An acidic surface with exposed hydrophobic side chains and an accessible strand edge poses a mixed chemical problem: a binder has to cover the greasy groups, pair with the backbone and accommodate the charges nearby. Here that surface belongs to a DUF600 domain-containing protein from Pseudomonadota, and the binder is an antibody Fv. All structures and binding effects are computed rather than measured, so they may be mistaken.

Target sequence: MEEQLRILNELSRILHFSTEIAYNSAHLVYKFNPDEQWYSFSAWYEKNHQNYSPNNFDKISNEAQELCKELHNEMQAHTGGDWRKFVLTLNEKGEAKTQFIYDIQSCMDEFKDD

Starting Fv: VH: QVQLQESGPGLVKPSETLSLTCTVSGFSVSSANLHWVRQAPGKGLEWLGVISKSEILVYNTPFTSRLTISVDTSKNQFSLKLSSVTAADTAVYYCARERRRTLDHWGQGTLVTVSS VL: EIVLTQSPDFQSVTPKEKVTITCRASQSVGKYLHWYQQKPDQSPKLLIKHASELASGIPSRFSGSGSGTDFTLTINSLEAEDAATYYCQQHERFPITFGQGTKLEIK

A model of the two together, with the target as the first chain:
């Protein structure tokens, strides 16, 4: 529980400080499929229904991905089940909400051509 | 004309971080999906990962915790960092552009040797 | 992950003859199977996309067929310049995977 909270607080801090935009919401998604052997990470900021990238993508992608993996290991070992997708959302006040999804994941939707 | 070019140190010491940059021209890094692929000497092609035009990252699991792909739109570049390298990471590294789920343009490749 | 198995691993071929290379996927990839040519000391070059579509600038002696799990690359009249290693690759699901390669040499 204490380690899970430490990781979530650090993720929230990294997400908040990786932008100069006064966002309406900030978003971080980590998902993986161990049977297919891939993992996926994304982060973005929304203001007035438009999406913006982090200021330093290299820093956030490196640091946040490690913490997401640690969160899964910690939760699987101690407090939570074996989730497949994690969503972190910050609002304008910096309040964090978390979602854990247990369904098997795919990420091919982002690569479809119409 | 679409071009991709890898750059970075050709020699990296064991346990250090391999760092490469792909500079592109003829398109914007924000308009395409961008891949890293490597090939050990005399071996086949191995996919490392991709960054989508929406900046969604997908990595091959064996490289977990070691691999970071990133993009710099202001320089029209994307990059690869692979930490804690060993001799098994010696390879030619390619960057490639994806359109319609196809790697239609590749860089020339750069050999990275991991040696003391 | 989806394993792509090519056949043969190696073939020595006389010019002007027909060459057939196969790629078998461990699971269906629909039509998201592509073929690449790699000449010595060069990067891979796209030949066939989506199983059967000839890539821009590729000679018509190259053709591809198949869907699902069984795919074929055909070179109808081999030229000396076609000596290379050929790879199939799938993009139906992650991780992206390649076949082990087929090396063609000219007799």
């Amino acid at each position: 529980m204490e380690e899970q909270l430490r990781i979530l607080n650090e993720l929230s801090r990294i997400l908040h400080f990786s932008t100069e935009i006064a966002y309406n919401s900030a978003h971080l998604v980590y998902k993986f499929n161990p049977d297919e052997q891939w993992y996926s990470f994304s982060a973005w900021y929304e203001k007035n229904h438009q999406n913006y990238s982090p200021n330093n993508f290299d820093k956030i992608s490196n640091e946040a991905q490690e913490l997401c993996k640690e969160l899964h290991n910690e939760m699987q070992a101690h407090t939570g089940g074996d989730w497949r997708k994690f969503v972190l959302t910050l609002n304008e006040k910096g309040e964090a909400k978390t979602q854990f999804i247990y369904d098997i994941q795919s990420c091919m939707d982002e690569f479809k051509d119409d | 004309q679409v071009q991709l070019q890898e750059s970075g140190p050709g020699l990296v010491k064991p346990s250090e971080t391999l760092s490469l940059t792909c500079t592109v021209s003829g398109f914007s890094v924000s308009s395409a999906n961008l891949h890293w692929v490597r090939q050990a000497p005399g071996k086949g092609l191995e996919w490392l990962g991709v960054i989508s035009k929406s900046e969604i990252l997908v990595y091959n699991t064996p490289f977990t915790s070691r691999l970071t792909i990133s993009v710099d739109t202001s320089k029209n570049q994307f990059s690869l960092k692979l930490s804690s390298v060993t001799a098994a990471d010696t390879a030619v590294y390619y960057c490639a552009r994806e359109r319609r789920r196809t790697l239609d343009h590749w860089g020339q490749g750069t050999l990275v040797t991991v040696s003391s | 992950e989806i394993v792509l198995t090519q056949s043969p691993d190696f073939q020595s071929v006389t010019p002007k003859e027909k060459v057939t290379i196969t790629c078998r996927a461990s699971q269906s990839v629909g039509k998201y199977l592509h073929w690449y040519q790699q000449k010595p000391d060069q990067s891979p070059k796209l030949l066939i996309k989506h199983a059967s579509e000839l890539a821009s600038g590729i000679p018509s002696r190259f053709s591809g067929s198949g869907s699902g799990t069984d795919f074929t690359l055909t070179i109808n009249s081999l030229e000396a310049e076609d000596a290379a290693t050929y790879y199939c690759q799938q993009h139906e699901r992650f991780p992206i995977t390649f076949g082990q390669g087929t090396k063609l040499e000219i007799k």

Antibody residues are marked HC (heavy chain) or LC (light chain) and numbered sequentially along each chain; unmarked residues belong to the target. At the start, HC L57, HC Y59 and HC T61 pair with the backbone of the target strand running from Q37 to F41. Side chains from both antibody chains meet a hydrophobic patch formed by W38, C107, M108 and F111. Each variant is built on the current lead and compared with it.

## Variant 1: LC F94L

What happens when LC F94L replaces an aromatic ring in CDR-L3 with a branched aliphatic group?

Result: The mutation is predicted to boost binding, and this variant becomes the current lead. Phenylalanine touches target W38, C107, M108 and F111, and leucine keeps all but W38. Elsewhere, HC S52 gains a hydrogen bond to E110. The smaller hydrophobe may let the surrounding loops settle more comfortably against the patch.

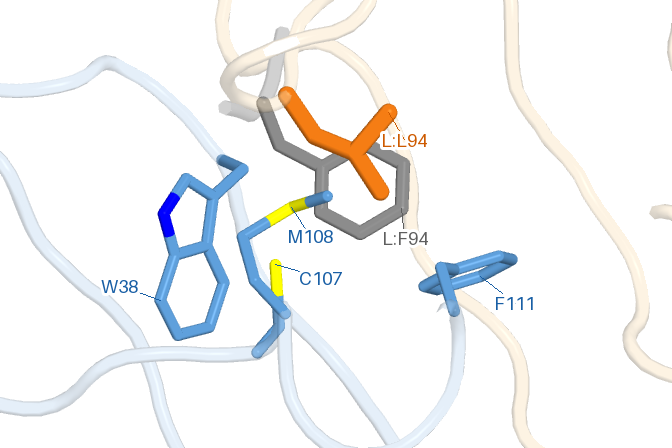
LC F94L is shown beside W38, C107, M108 and F111, with the old side chain gray, the new one orange and target residues blue. Throughout, dashed lines are the polar contacts of just the one model drawn; the text counts only contacts that most of the models share.

## Variant 2: HC S54F/LC R93T

How does HC S54F/LC R93T fare, adding a ring to CDR-H2 and removing a charge from CDR-L3?

Result: The pair is strongly disfavored by the calculation. In the current lead, HC S54 hydrogen-bonds to target E110 and LC R93 forms a salt bridge with E36. The variant cannot be placed reliably on the target, so its contacts are unknown, and this comparison cannot separate the mutations.

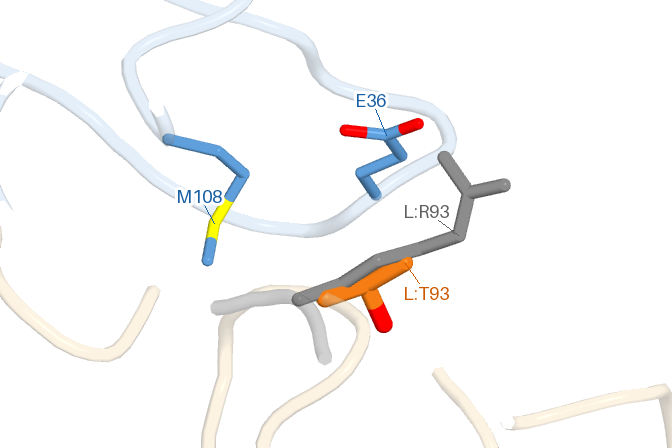
LC R93T is shown with target E36 and M108.

## Variant 3: HC S52N

What does HC S52N do by exchanging a hydroxyl for an amide in CDR-H2?

Result: This variant is expected to be a weaker binder. Serine lies against target E110 and hydrogen-bonds to it, whereas asparagine bonds to the E110 backbone and leans on F111. The bond from HC S54 to E110 disappears, as do contacts with F57 and D58, suggesting that the longer side chain shifts the heavy chain's fit.

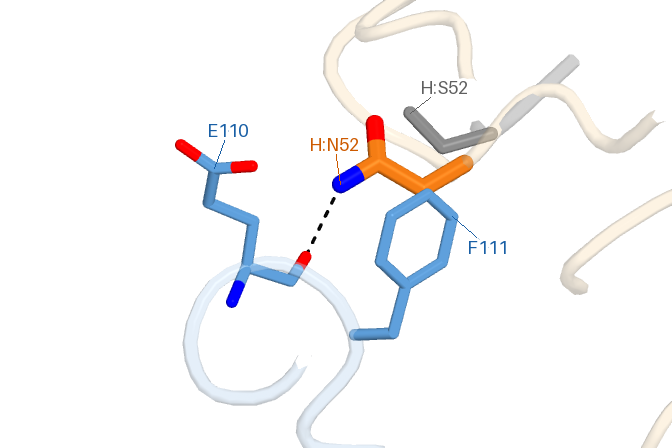
HC S52N appears beside target E110 and F111.

## Variant 4: HC S54Y

What follows when HC S54Y puts this position's hydroxyl on an aromatic ring?

Result: The mutation is predicted to diminish binding sharply. Serine's hydrogen bond to target E110 is gone, tyrosine finds no lasting partner, and HC S70 no longer rests against D58. Together with variant 2, this suggests that a rigid ring suits this part of CDR-H2 poorly.

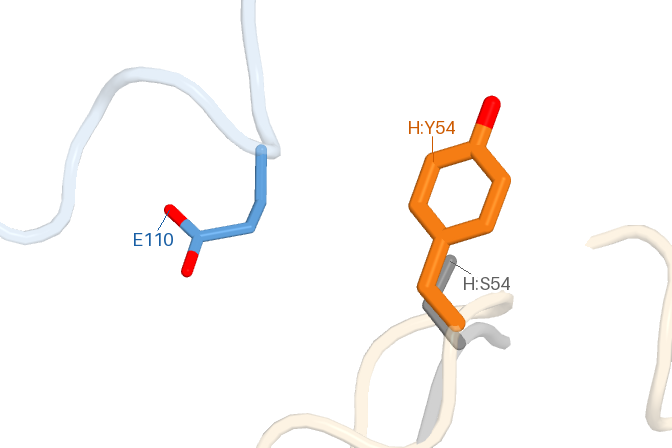
HC S54Y is drawn with target E110.

## Variant 5: LC R93N

What is the effect of LC R93N, which substitutes a short, uncharged side chain?

Result: The change is predicted to be neutral, and the current lead stays. The salt bridge to target E36 is lost, and asparagine only grazes M108. The bridge may contribute little, as is common when water competes for both charges.

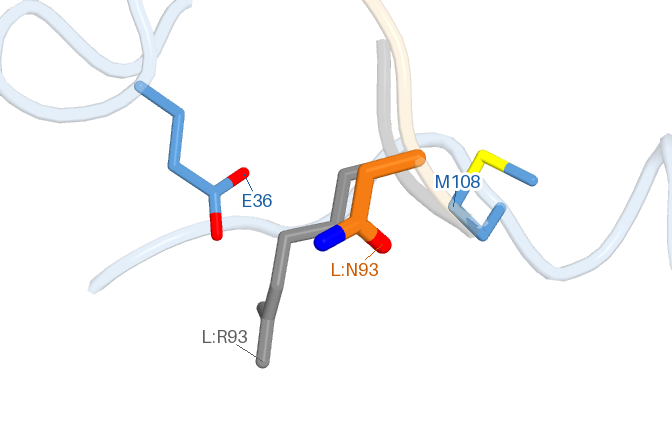
LC R93N is shown with target E36 and M108.

## Variant 6: HC R101N

How does the same exchange play out in CDR-H3, as HC R101N?

Result: It is predicted to destabilize the complex severely. Both residues hydrogen-bond to the backbone of target F111, but only arginine also lies against that residue. New contacts from LC Y32 and LC E92 to target K112, including a salt bridge, do not compensate. Arginine's long side chain may matter as a cover for the hydrophobic patch.

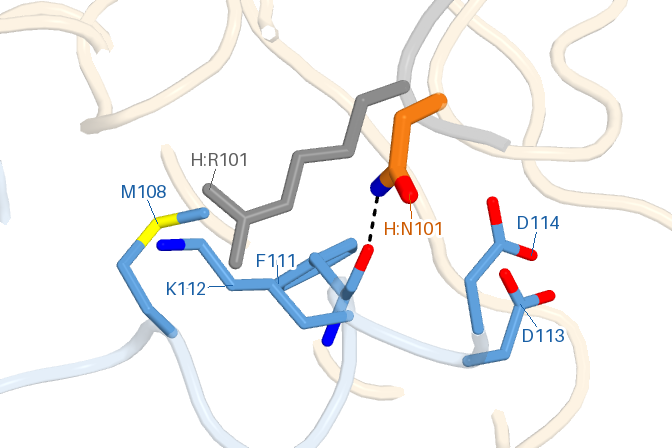
HC R101N appears with target M108, F111, K112, D113 and D114.

## Variant 7: HC S54R

What does a positive charge in CDR-H2, from HC S54R, change?

Result: Predicted binding is about the same, so the mutation is not kept. Arginine rests against target E110 and replaces serine's hydrogen bond with a salt bridge, while LC L94 trades contact with C107 for W38. The cost of ordering a flexible side chain may cancel the attraction.

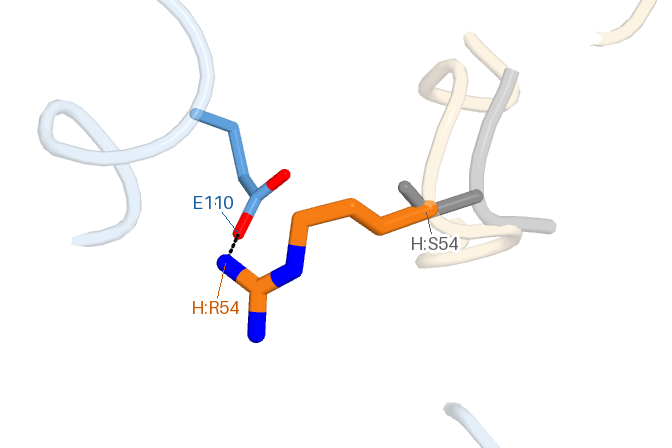
HC S54R is drawn beside target E110.

## Variant 8: HC S52F

How does HC S52F fare, placing a large hydrophobe near the patch?

Result: The variant is expected to be a much weaker binder. Phenylalanine reaches target C107, E110 and F111 but gives up the hydrogen bond to E110. HC N33 and HC V50 lose contact with F111, and HC I51 with F57. The ring seems to win its contacts by displacing its neighbors.

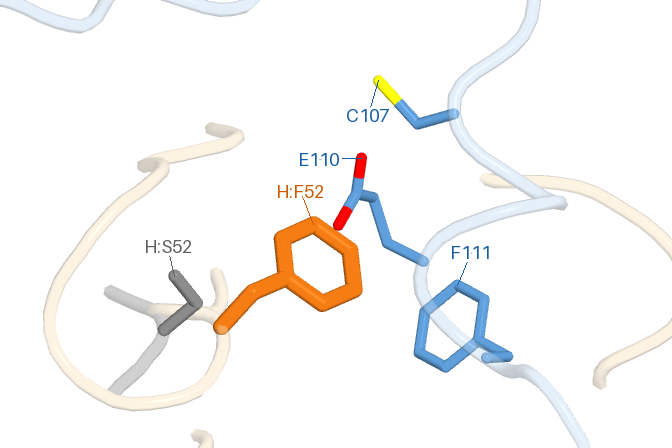
HC S52F is shown with target C107, E110 and F111.

## Variant 9: HC S31E/LC P95S

What comes of HC S31E/LC P95S, which adds an acid to CDR-H1 and removes a proline from CDR-L3?

Result: The pair is favored by the calculation, and both mutations enter the current lead. HC position 31 has no persistent target contact before or after. LC P95 only skims target E36, Q37 and W38, whereas LC S95 pairs backbone to backbone with E36 and hydrogen-bonds to the Q37 backbone. LC E1 and LC L94 also gain backbone hydrogen bonds, to D35 and W38 respectively. Serine supplies the backbone NH that proline lacks, a plausible explanation, although neither mutation is tested alone.

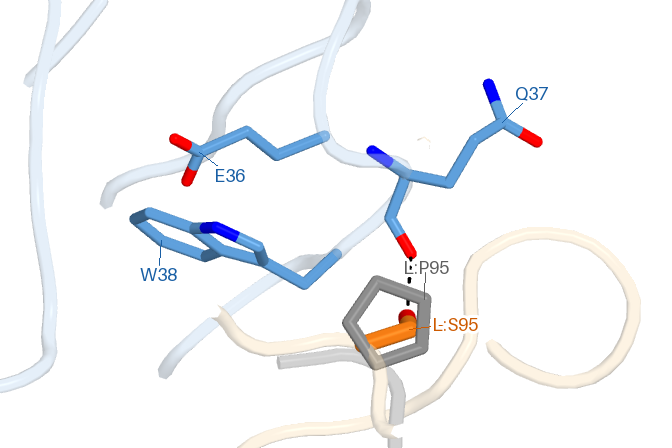
LC P95S appears beside target E36, Q37 and W38.

## Variant 10: LC H91M

What happens when LC H91M swaps a polar ring in CDR-L3 for a flexible, nonpolar chain?

Result: The mutation is predicted to stabilize the complex and is carried forward. Histidine only brushes target M108 and F111, while methionine settles against both, probably because it can bend to fit their hydrophobic surface. LC K31 also gains a salt bridge to D113.

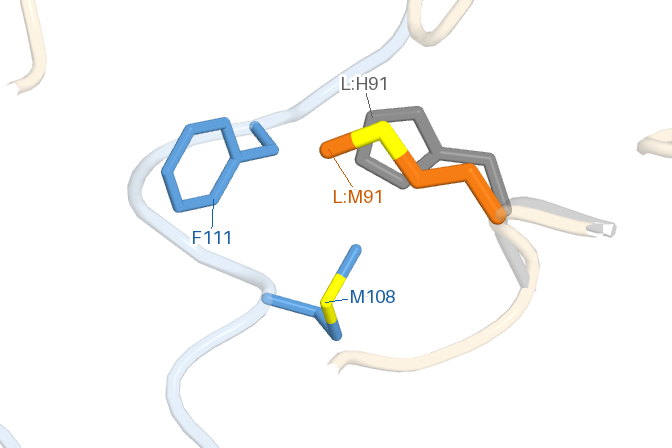
LC H91M is drawn with target M108 and F111.

## Variant 11: LC Y32N/LC S95P

How does LC Y32N/LC S95P compare, with a smaller CDR-L1 residue and the proline restored?

Result: The combination is predicted to be deleterious. LC Y32 lies against target D113 and hydrogen-bonds to it, but asparagine holds no steady contact. Proline forfeits the bonds to E36 and Q37, and LC E1 loses its bond to D35. Heavy-chain contacts with D58 and M108 also lapse. Either mutation, or both, could be responsible.

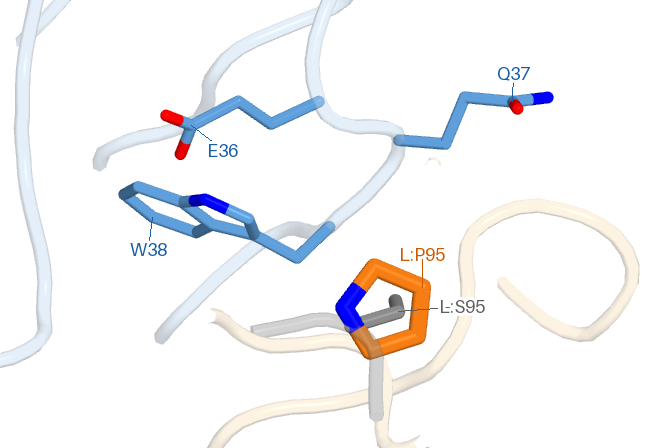
LC S95P is shown beside target E36, Q37 and W38.

## Variant 12: HC I56S

What does HC I56S do by making a CDR-H2 side chain small and polar?

Result: This mutation is predicted to diminish binding. Isoleucine's close fit against target E110 gives way to a hydrogen bond, while LC K31 loses its bridge to D113 and LC M91 its contact with M108. Glutamate has a nonpolar stem, and covering it may be worth more than another bond to its tip.

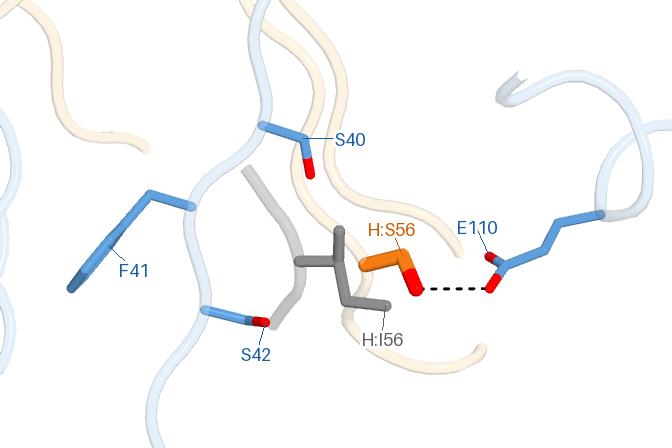
HC I56S appears with target S40, F41, S42 and E110.

## Variant 13: HC S54E/HC I56V

What follows from HC S54E/HC I56V, which adds an acid and trims a hydrophobe?

Result: The calculation neither favors nor disfavors the pair, leaving the current lead in place. HC E54 touches target E110 without serine's hydrogen bond, and HC V56 keeps contact with E110 while also meeting S42. Valine appears to preserve the nonpolar fit, though opposing effects of the mutations could be cancelling.

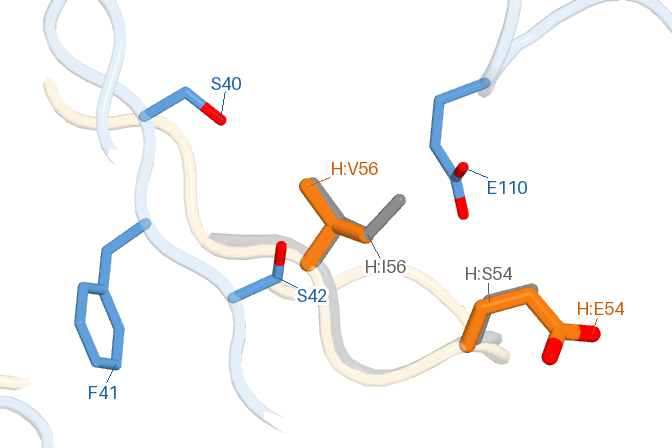
HC S54E/HC I56V is drawn with target S40, F41, S42 and E110.

## Variant 14: HC E55M/HC R100K

How does HC E55M/HC R100K fare, removing a CDR-H2 acid and exchanging bases in CDR-H3?

Result: This variant is expected to bind about as well as the current lead and is not adopted. Methionine trades glutamate's hydrogen bond to target S53 for nonpolar contact with F57. HC R100 only grazes D113 and D114, and lysine only D113. An even trade alongside a peripheral change would fit the outcome.

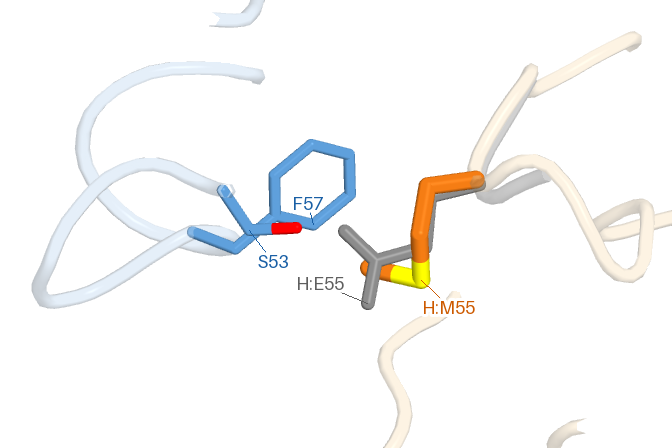
HC E55M is shown with target S53 and F57.

## Variant 15: LC M91H/LC L94F

What happens when LC M91H/LC L94F returns both positions to their starting residues?

Result: The double reversion is predicted to destabilize the complex. Histidine loses target F111 and scarcely reaches M108. Phenylalanine touches the whole patch but lacks leucine's backbone hydrogen bond to W38, and HC S52 and HC S54 both lose their bonds to E110. This agrees with variants 1 and 10, without showing each reversion's share.

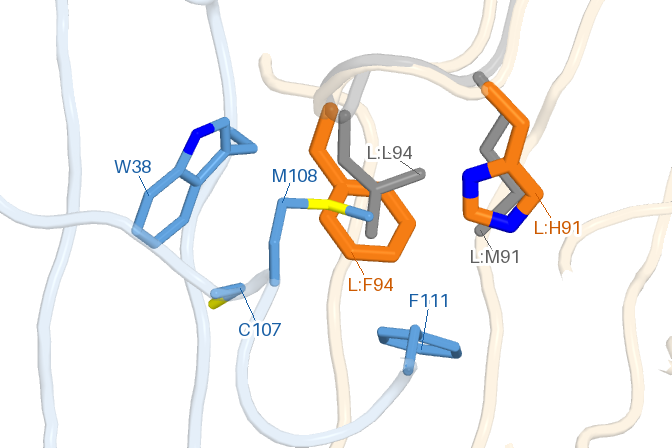
LC M91H/LC L94F appears beside target W38, C107, M108 and F111.

## What the predictions favor

The best design is variant 10, carrying HC S31E/LC H91M/LC F94L/LC P95S. It is expected to be a much stronger binder than the starting Fv, and its interface is modelled with confidence.

Final Fv: VH: QVQLQESGPGLVKPSETLSLTCTVSGFSVSEANLHWVRQAPGKGLEWLGVISKSEILVYNTPFTSRLTISVDTSKNQFSLKLSSVTAADTAVYYCARERRRTLDHWGQGTLVTVSS VL: EIVLTQSPDFQSVTPKEKVTITCRASQSVGKYLHWYQQKPDQSPKLLIKHASELASGIPSRFSGSGSGTDFTLTINSLEAEDAATYYCQQMERLSITFGQGTKLEIK

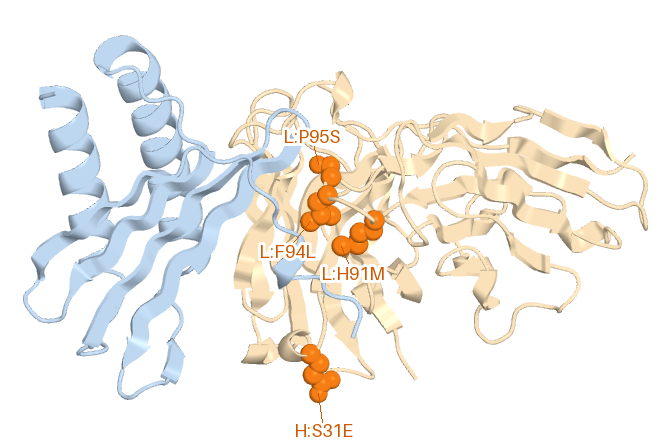
The whole final complex is shown with the target pale blue, the binder pale orange and side chains that differ from the start as orange spheres.

At the target's hydrophobic patch, the predictions favor nonaromatic hydrophobes, LC M91 and LC L94, together with the long side chain of HC R101. Around target E110, they favor a small hydroxyl at HC position 52 and a branched hydrophobe at HC position 56.

Along the target strand and its adjoining loop, backbone hydrogen bonds carry the modelled interface. These come from HC L57, HC Y59 and HC T61, which are never varied, and from LC S95. Serine there and LC Y32 beside target D113 both look worth keeping, though the evidence comes from paired mutations.

Charge pairing alone is a poor guide: removing the salt bridge at LC position 93 or adding one at HC position 54 leaves predicted binding about the same. The changes to avoid are aromatic rings at HC position 54, larger residues at HC position 52, short polar replacements at HC positions 56 and 101, and probably proline at LC position 95.